Side-chain edits in a minibinder against xanthine dehydrogenase

The target is xanthine dehydrogenase from Chengkuizengella, or possibly one domain of it.

Target sequence: MMSDPIIGVLLAAGKSKRMGNNKLKLPLGEQTLGNITLKEAIKSSLDHLVVVTNKQDHLQWISPFLLSPLLRDKWTQQTCKSAIKGQAYSIKCGVKKAMQLQAKSIMILLADQPFISKDIINKLIERYLHNENAYFIAASFLNRIRPPILFSHQMFPILMQLEGDIGARYILGNEKWQEKGIIVPFEDPIPFLDVDTREDYEFAKNVWKSLKMTKC

Starting minibinder sequence: MSKEDIDLLNWAAGFKADDEDDLEALIKIAVYKYVAKKYYKQGDYEKFEEYFKEFLKYLKKLKEKKQ

Backbone model:
């Protein structure tokens, strides 16, 4: 790893309704739900990805291409036994691994946001590179912070103190931190659609169809 | 559009999210509207009506939750 890397932390250990660990395996277009996000993150300007999974995840949702020797060095699986206790513990597992990889900053990404693009990831990275004193660079939609969120290393101790079933944006609800970073607003709702239920998945399939019509 | 649909849209214009559940609902509502608009521009009026009805349905659901 080069010094001062920006490492993505892809949260793929979330609890899910009985399509659970397997929701990331659900087909979406020619890929799986989880593989779409992972592939977009690998194609981005992130230097490396830490993929945080449940301890029993055998990575069946990841395509053989991303498992190949050509791309396997772009990402690391971090199993997280404590992820069952809530998202905060998945975040801490990922941050700890990123610190071992000497990360200068991390970007929190959710594996169940299949419409996140490398362009959104890169826009946040570019803003950080022009503002390296910032403690965070966060995406927002409708004036609310949403993943992806980039945190500089100054925030790592705070991230390591998270507890419960809460996400990284919870820290940024504290006004102490809001003035120390940059919020990047987005107007397109599609990237911020997450998939938690079967109804969400059926909707995501319909959205995927509509996006294919744009290329015609 | 019915008078009730127009009243619903006027309510929505002034609505502000209170919490993350509101935001998650608004994201889905906004996606339904976006997709309906794309089908309308493409001349697929059957799909436009389908998605526009879903847009109104979920918006009404949000309004009822917040009252």
């Amino acid at each position: 790893m080069m010094s001062d890397p920006i490492i993505g932390v892809l949260l793929a250990a979330g609890k899910s309704k009985r399509m659970g660990n397997n929701k990331l395996k659900l087909p979406l277009g020619e890929q799986t739900l989880g593989n779409i996000t992972l592939k977009e993150a690998i194609k981005s300007s992130l230097d490396h990805l830490v993929v945080v999974t449940n301890k029993q995840d055998h990575l069946q949702w990841i395509s053989p291409f991303l498992l190949s020797p050509l791309l396997r060095d772009k990402w690391t699986q971090q199993t997280c036994k404590s992820a069952i206790k809530g998202q905060a513990y998945s975040i801490k597992c990922g941050v700890k691994k990123a610190m071992q990889l000497q990360a200068k900053s991390i970007m929190i990404l959710l594996a169940d946001q299949p419409f996140i693009s490398k362009d959104i990831i890169n826009k946040l990275i570019e803003r950080y590179l022009h503002n390296e004193n910032a403690y965070f660079i966060a995406a927002s939609f409708l004036n609310r912070i949403r993943p992806p969120i980039l945190f500089s290393h100054q925030m790592f101790p705070i991230l390591m103190q998270l507890e419960g079933d809460i996400g990284a944006r919870y820290i940024l609800g504290n006004e102490k931190w809001q003035e120390k970073g940059i919020i990047v607003p987005f107007e397109d709702p599609i990237p911020f659609l997450d998939v938690d239920t079967r109804e969400d998945y059926e909707f995501a399939k319909n959205v995927w169809k509509s996006l294919k019509m744009t290329k015609c | 559009m019915s008078k009730e649909d127009i009243d619903l849209l006027n309510w929505a214009a002034g609505f502000k999210a209170d919490d993350e559940d509101d935001l998650e609902a608004l994201i889905k509502i906004a996606v339904y509207k976006y997709v309906a608009k794309k089908y309308y521009k493409q001349g697929d009026y059957e799909k436009f009506e389908e998605y526009f009805k879903e847009f109104l349905k979920y918006l009404k659901k949000l309004k009822e939750k917040k009252q």

All structures and effects on binding described here are a model's predictions, presumably reasonable but not measured.

The first candidate changes binder Lys16 to Leu, Ile27 to Thr and Tyr39 to Phe, and computed binding goes up. In helix 2, Thr27 keeps isoleucine's contact with target Phe192, trades Phe141 for Leu193 and adds a hydrogen bond to Arg146, which an isoleucine side chain cannot make. Further along, Phe39 shifts from target Met213 to Ser210 and Thr214, while binder Lys47 takes up Met213. Loop position 16 makes no lasting contact either way. No single edit can be credited, and all three carry forward in the parent, the design on which subsequent edits are made.

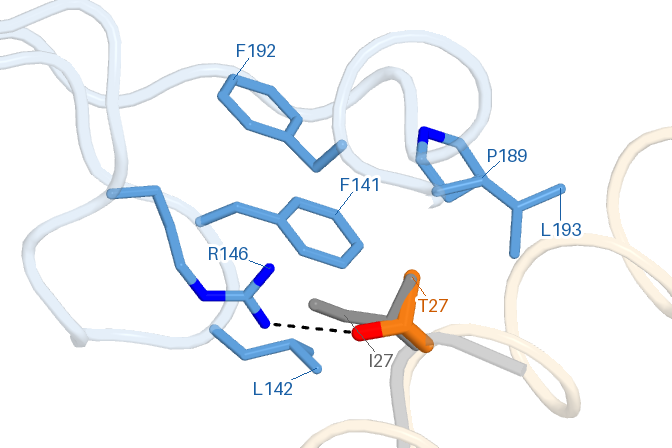
Binder Ile27 to Thr, with the old side chain gray, the new one orange and target residues, including Arg146, Phe192 and Leu193, blue. The close-ups each come from a single predicted structure, whose polar contacts are dashed; only those that persist from model to model count as bonds in the text.

Changing Glu20 to Asp, at the start of binder helix 2, is predicted to be harmful. The parent's glutamate forms a salt bridge with target Arg169. Aspartate keeps the charge with less reach, but the model cannot place this candidate reliably, so the cause remains uncertain.

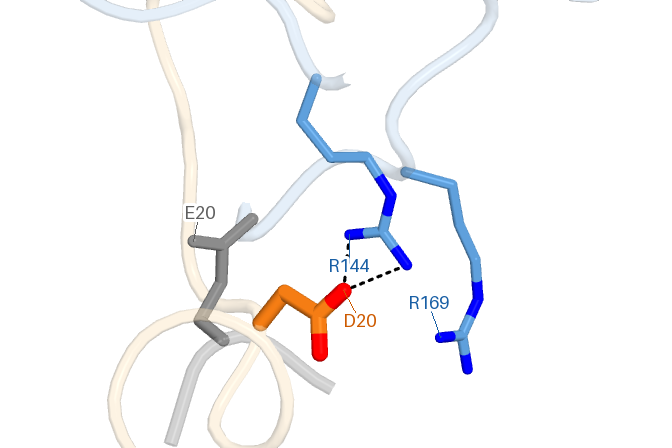
Binder Glu20 to Asp, with target Arg144 and Arg169.

The next candidate combines binder Leu23 to Gln, Gln42 to Ser and Lys61 to Gly, and computed binding is essentially unchanged. Gln23 stays against target Arg144 and Arg146 and adds a hydrogen bond to the latter. Ser42 loses the hydrogen bond to the backbone of target Thr214, and Gly61, in helix 3, loses the salt bridge to target Glu199. These changes may cancel or may each matter little. The parent is retained.

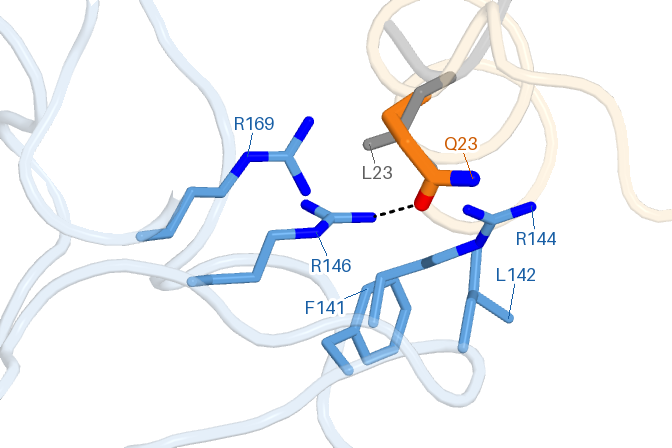
Binder Leu23 to Gln, near target Arg144, Arg146 and Arg169.

With Tyr51 to Trp in helix 3, the binder is far more likely to bind, by the model. Tyrosine only grazes target Phe203, Val207 and Ser210, whereas tryptophan rests against all of them and Asn206. The larger indole ring probably fills space along this target helix, outweighing the contact lost between binder Val31 and target Val207. This candidate becomes the parent.

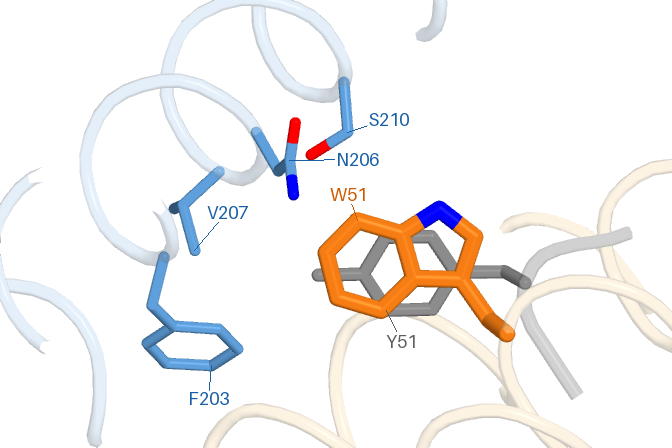
Binder Tyr51 to Trp, with target Phe203, Asn206, Val207 and Ser210.

When Val31 to Leu, Tyr34 to Ala and Gln42 to Asn are made together in binder helix 2, computed binding goes down sharply. Leu31 keeps valine's partners and adds target Leu193, but Ala34 retains only Pro189 from the target's Asp188 to Ile190 stretch, which tyrosine covers. Asn42 scarcely reaches target Thr214, and binder Thr27 leaves target Phe192 and Leu193. Losing the broad aromatic ring is a plausible cause, though it is not tested alone.

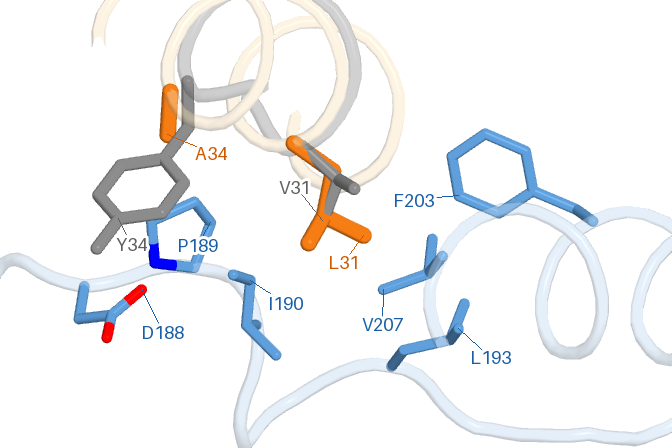
Binder Val31 to Leu and Tyr34 to Ala, near target Asp188, Pro189, Ile190 and Leu193.

Binder Asp19 to Asn, Leu23 to Gln and Tyr34 to Glu are jointly predicted to be damaging. Loop residue 19 gives up its salt bridge to target Arg144, although binder Asp21 forms one instead, and Gln23 again hydrogen-bonds to target Arg146. Glu34 still meets target Pro189 and Ile190 but brings a negative charge close to Asp188. That repulsion may add to the cost of removing the ring.

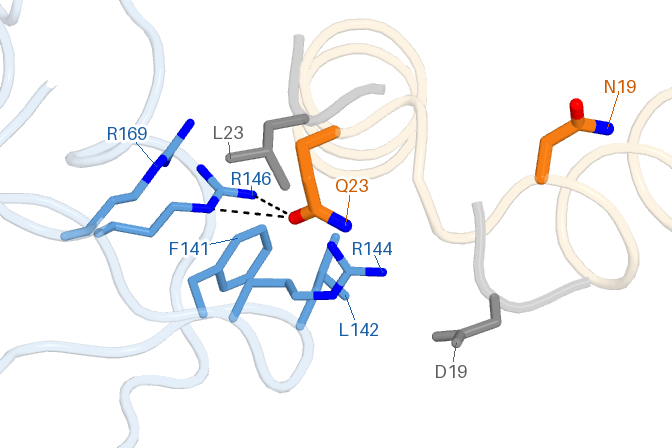
Binder Leu23 to Gln and Asp19 to Asn, near target Arg144, Arg146 and Arg169.

On its own, binder Glu20 to Ser is predicted to be harmless, and the parent stays. In this parent, residue 20 hydrogen-bonds to target Arg144 through its backbone. Serine preserves that bond, which may explain why the glutamate side chain is dispensable here.

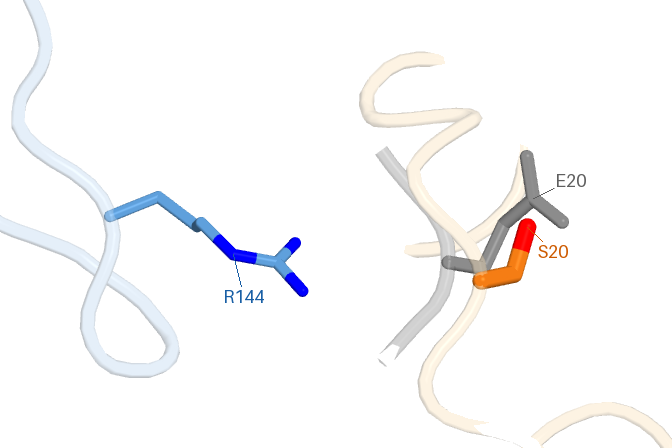
Binder Glu20 to Ser, beside target Arg144.

The edit Phe39 to Met makes the binder less likely to bind, by the model. The phenyl ring lies against target Ser210 and Thr214, while methionine only brushes Ser210, and binder Trp51 also loses its contact with that serine. A flat, rigid ring seems to suit this part of the target helix better than a flexible chain.

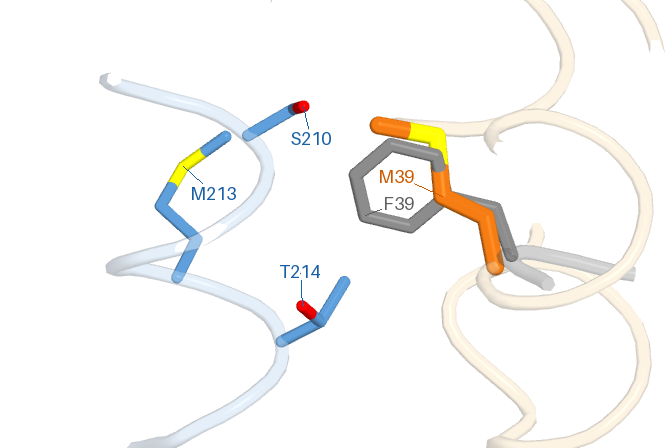
Binder Phe39 to Met, with target Ser210, Met213 and Thr214.

A candidate carrying binder Asp19 to Asn, Val31 to Ile and Gln42 to Ser leaves computed binding about level and is not adopted. The salt bridge to target Arg144 and the hydrogen bond to Thr214 disappear, suggesting that neither is essential. Ile31, branched like valine, keeps target Pro189, Ile190 and Phe203 and reaches Leu193, which binder Thr27 releases.

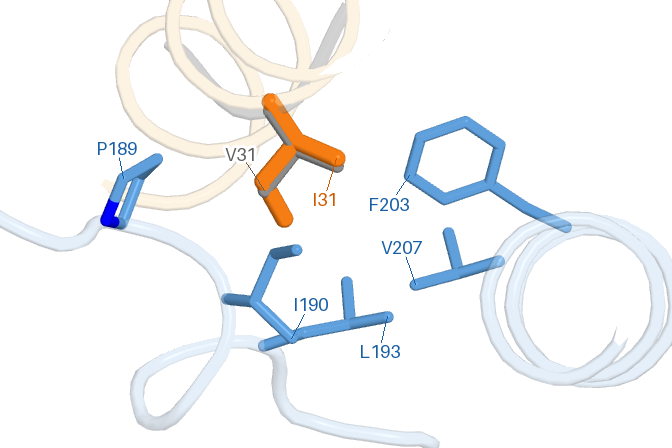
Binder Val31 to Ile, near target Pro189, Ile190, Leu193 and Phe203.

Together, binder Asp19 to Pro, Lys28 to Tyr and Ala30 to Gln are predicted to be tolerated. The binder, however, sits differently, and the salt bridges from positions 19 and 28 to target Arg144 and Asp200 are gone. In helix 2, Tyr28 now hydrogen-bonds to target Asp188 and lies over Pro189 and Ile190, while residue 30 moves from target Phe141 and Pro189 to Phe203. This rearrangement says little about how the edits would suit the original placement, and the parent is kept.

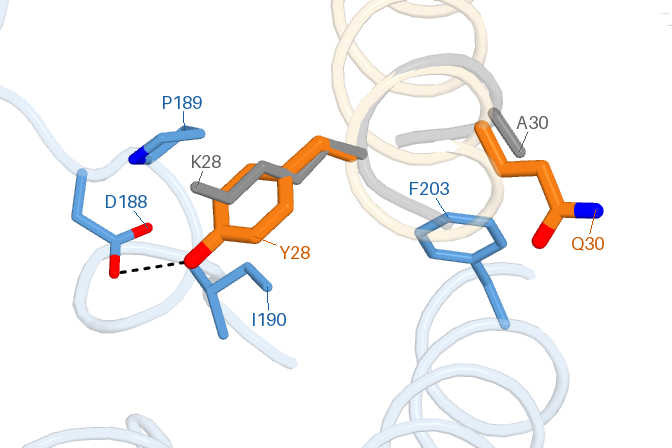
Binder Lys28 to Tyr and Ala30 to Gln, with the parent laid onto the new pose beside target Asp188, Pro189, Ile190 and Phe203.

Combining binder Asp19 to Asn, Leu23 to Met and Tyr32 to Asn is predicted to be very harmful. In the parent, Asp19 pairs with target Arg144, Leu23 lies among target Arg144, Arg146 and Arg169, and Tyr32, in helix 2, meets target Phe203. The candidate has no dependable placement from which to read new contacts. Since Asn19 is tolerated in another combination, suspicion falls more on the other edits.

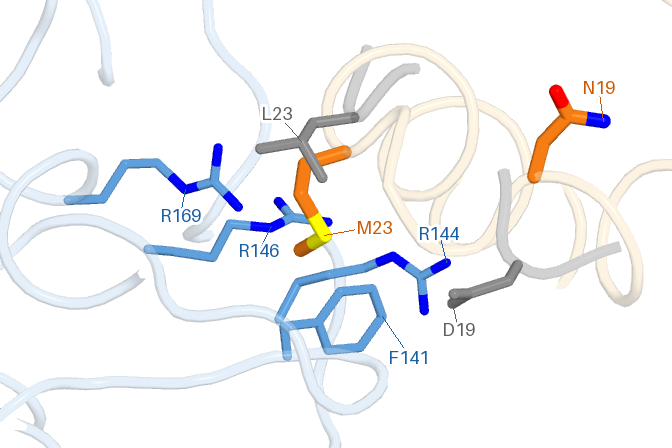
Binder Leu23 to Met and Asp19 to Asn, with the candidate laid onto the parent's pose near target Arg144, Arg146 and Arg169.

After binder Gln42 to Arg, computed binding hardly moves, and the parent stands. Arginine remains against target Thr214 but donates its hydrogen bond to the backbone of Met213 instead of Thr214. One long polar side chain apparently substitutes for the other.

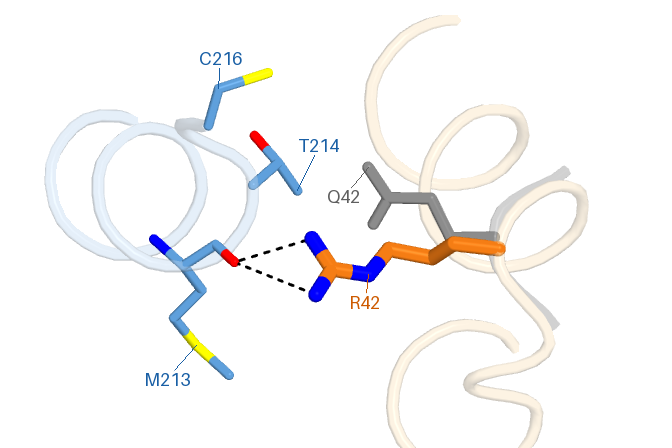
Binder Gln42 to Arg, with target Met213, Thr214 and Cys216.

With Leu23 to Gln, Tyr34 to Lys and Lys47 to Leu, the binder is much less likely to bind, by the model. Yet Gln23 hydrogen-bonds to target Arg146, Lys34 keeps tyrosine's partners and forms a salt bridge with target Asp188, and Leu47, in helix 3, still touches target Met213. Elsewhere, binder Glu20 and Ala30 lose target Arg144 and Phe141, respectively. The contacts do not readily explain so large a drop, but it fits a preference for tyrosine at position 34 that complementary charge cannot replace.

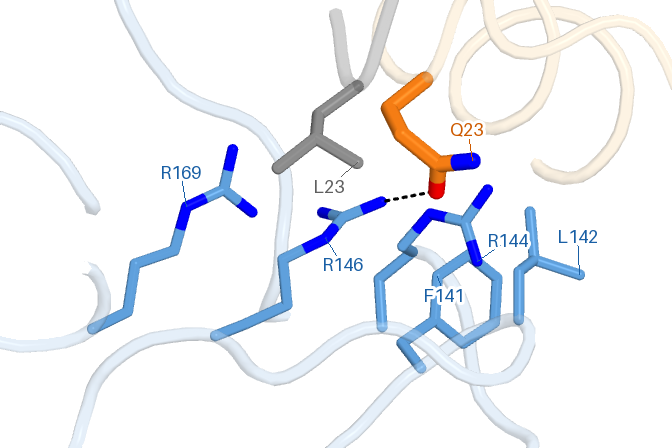
Binder Leu23 to Gln, near target Phe141, Leu142, Arg144 and Arg146.

Binder Glu20 to Ile is predicted to be damaging. The backbone hydrogen bond to target Arg144, which serine preserves, gives way to a glancing contact. A branched hydrophobic residue may shift the start of the binder helix or sit poorly in these polar surroundings.

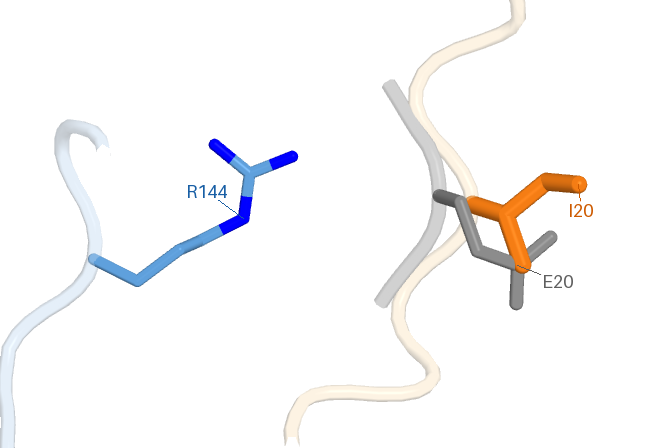
Binder Glu20 to Ile, beside target Arg144.

The next candidate changes binder Leu23 to Phe, Thr27 to Tyr and Val31 to Ile, and computed binding goes down steeply. Of the target arginines that leucine meets, Phe23 keeps only Arg144. Tyr27 lies against target Phe141, Leu142 and Arg146, giving up the hydrogen bond to Arg146 and the contacts with Phe192 and Leu193. Ile31 has the same partners as in the candidate that tolerates it, so the bulk of one or both new rings is the likelier cause.

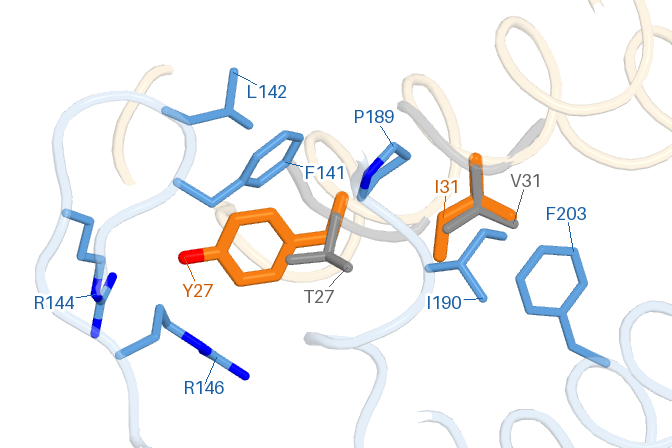
Binder Val31 to Ile and Thr27 to Tyr, near target Phe141, Leu142, Arg146, Pro189 and Phe203.

Binder Glu20 to Asp, Leu23 to Met and Glu24 to Lys are together predicted to be advantageous. In helix 2, Glu24 faces the like charges of target Asp194, Asp196 and Asp200. Lysine instead forms a salt bridge with Asp196, although it approaches the target's positive Arg18. Asp20 pairs with target Arg169, and Met23 lies against target Leu142 and Arg144. The charge reversal is an appealing explanation, especially as Asp20 alone is unfavorable in an earlier parent, but its effect is not isolated. All three edits pass into the new parent.

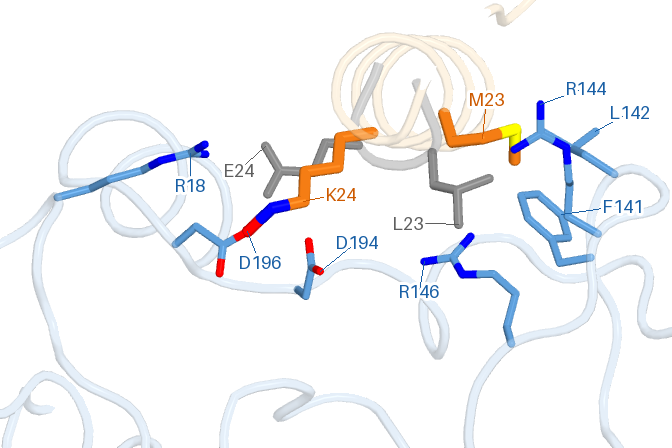
Binder Leu23 to Met and Glu24 to Lys, near target Arg18, Leu142, Arg144, Asp194 and Asp196.

Made alone, binder Tyr32 to Asn is predicted to be severely damaging. Asparagine still contacts target Phe203, but a small polar amide presumably covers that ring poorly. Binder Gln42 also loses its hydrogen bond to target Thr214. The same edit may therefore account for much of the drop in the earlier combination containing it.

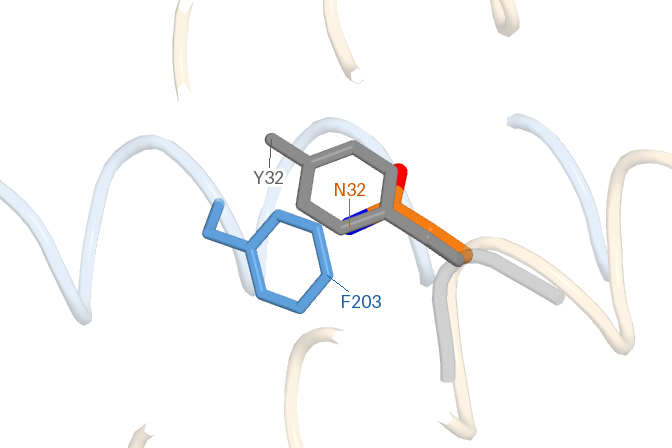
Binder Tyr32 to Asn, beside target Phe203.

The combination of binder Asp21 to Glu, Tyr32 to Leu and Lys38 to Leu, all in helix 2, is predicted to be harmless and is not carried forward. Residue 21 has no stable partner before or after, and Leu38 only skims target Leu211 and Thr214, where lysine rests on Thr214. Binder Lys28 switches its salt bridge from target Asp200 to Glu199. Leu32 maintains contact with target Phe203, suggesting that hydrophobic surface matters more here than aromaticity.

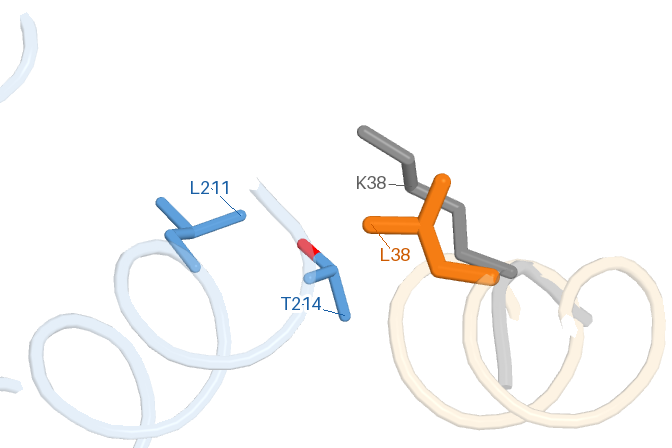
Binder Lys38 to Leu, with target Leu211 and Thr214.

The best design overall is thus the last parent, which carries Lys16 to Leu, Glu20 to Asp, Leu23 to Met, Glu24 to Lys, Ile27 to Thr, Tyr39 to Phe and Tyr51 to Trp. The model is confident of its interface and finds it far more likely to bind than the starting design.

Final minibinder sequence: MSKEDIDLLNWAAGFLADDDDDMKALTKIAVYKYVAKKFYKQGDYEKFEEWFKEFLKYLKKLKEKKQ

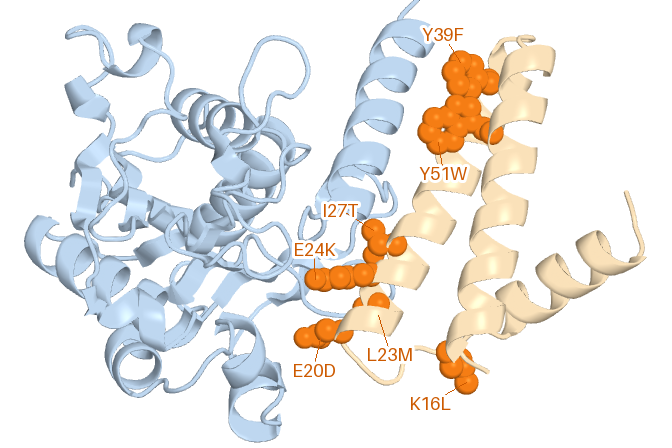
The whole final complex, with the target pale blue, the binder pale orange and side chains that differ from the start as orange spheres.

The predictions favor a binder whose helices 2 and 3 cover the target helix from Phe203 to Thr214 with large, mostly nonpolar side chains. Single edits give the clearest support: tryptophan over tyrosine at binder position 51, phenylalanine over methionine at 39, and tyrosine over asparagine at 32, where leucine also appears acceptable. Against the target's Asp188 to Ile190 stretch, combined edits point to tyrosine at binder position 34 and valine or isoleucine at 31.

More tentatively, the predictions favor a small hydrogen-bonding threonine at binder position 27 beside target Arg146, lysine at 24 facing target Asp196, and a nonaromatic chain at 23 along target Arg144. Binder positions 19 and 42 appear permissive, while 20 accepts serine and its response to aspartate seems to depend on the accompanying edits. The changes to avoid, by the model, are isoleucine at 20, bulky rings at 23 and 27 together, a small polar residue at 32, and loss of the ring at 34 or 39.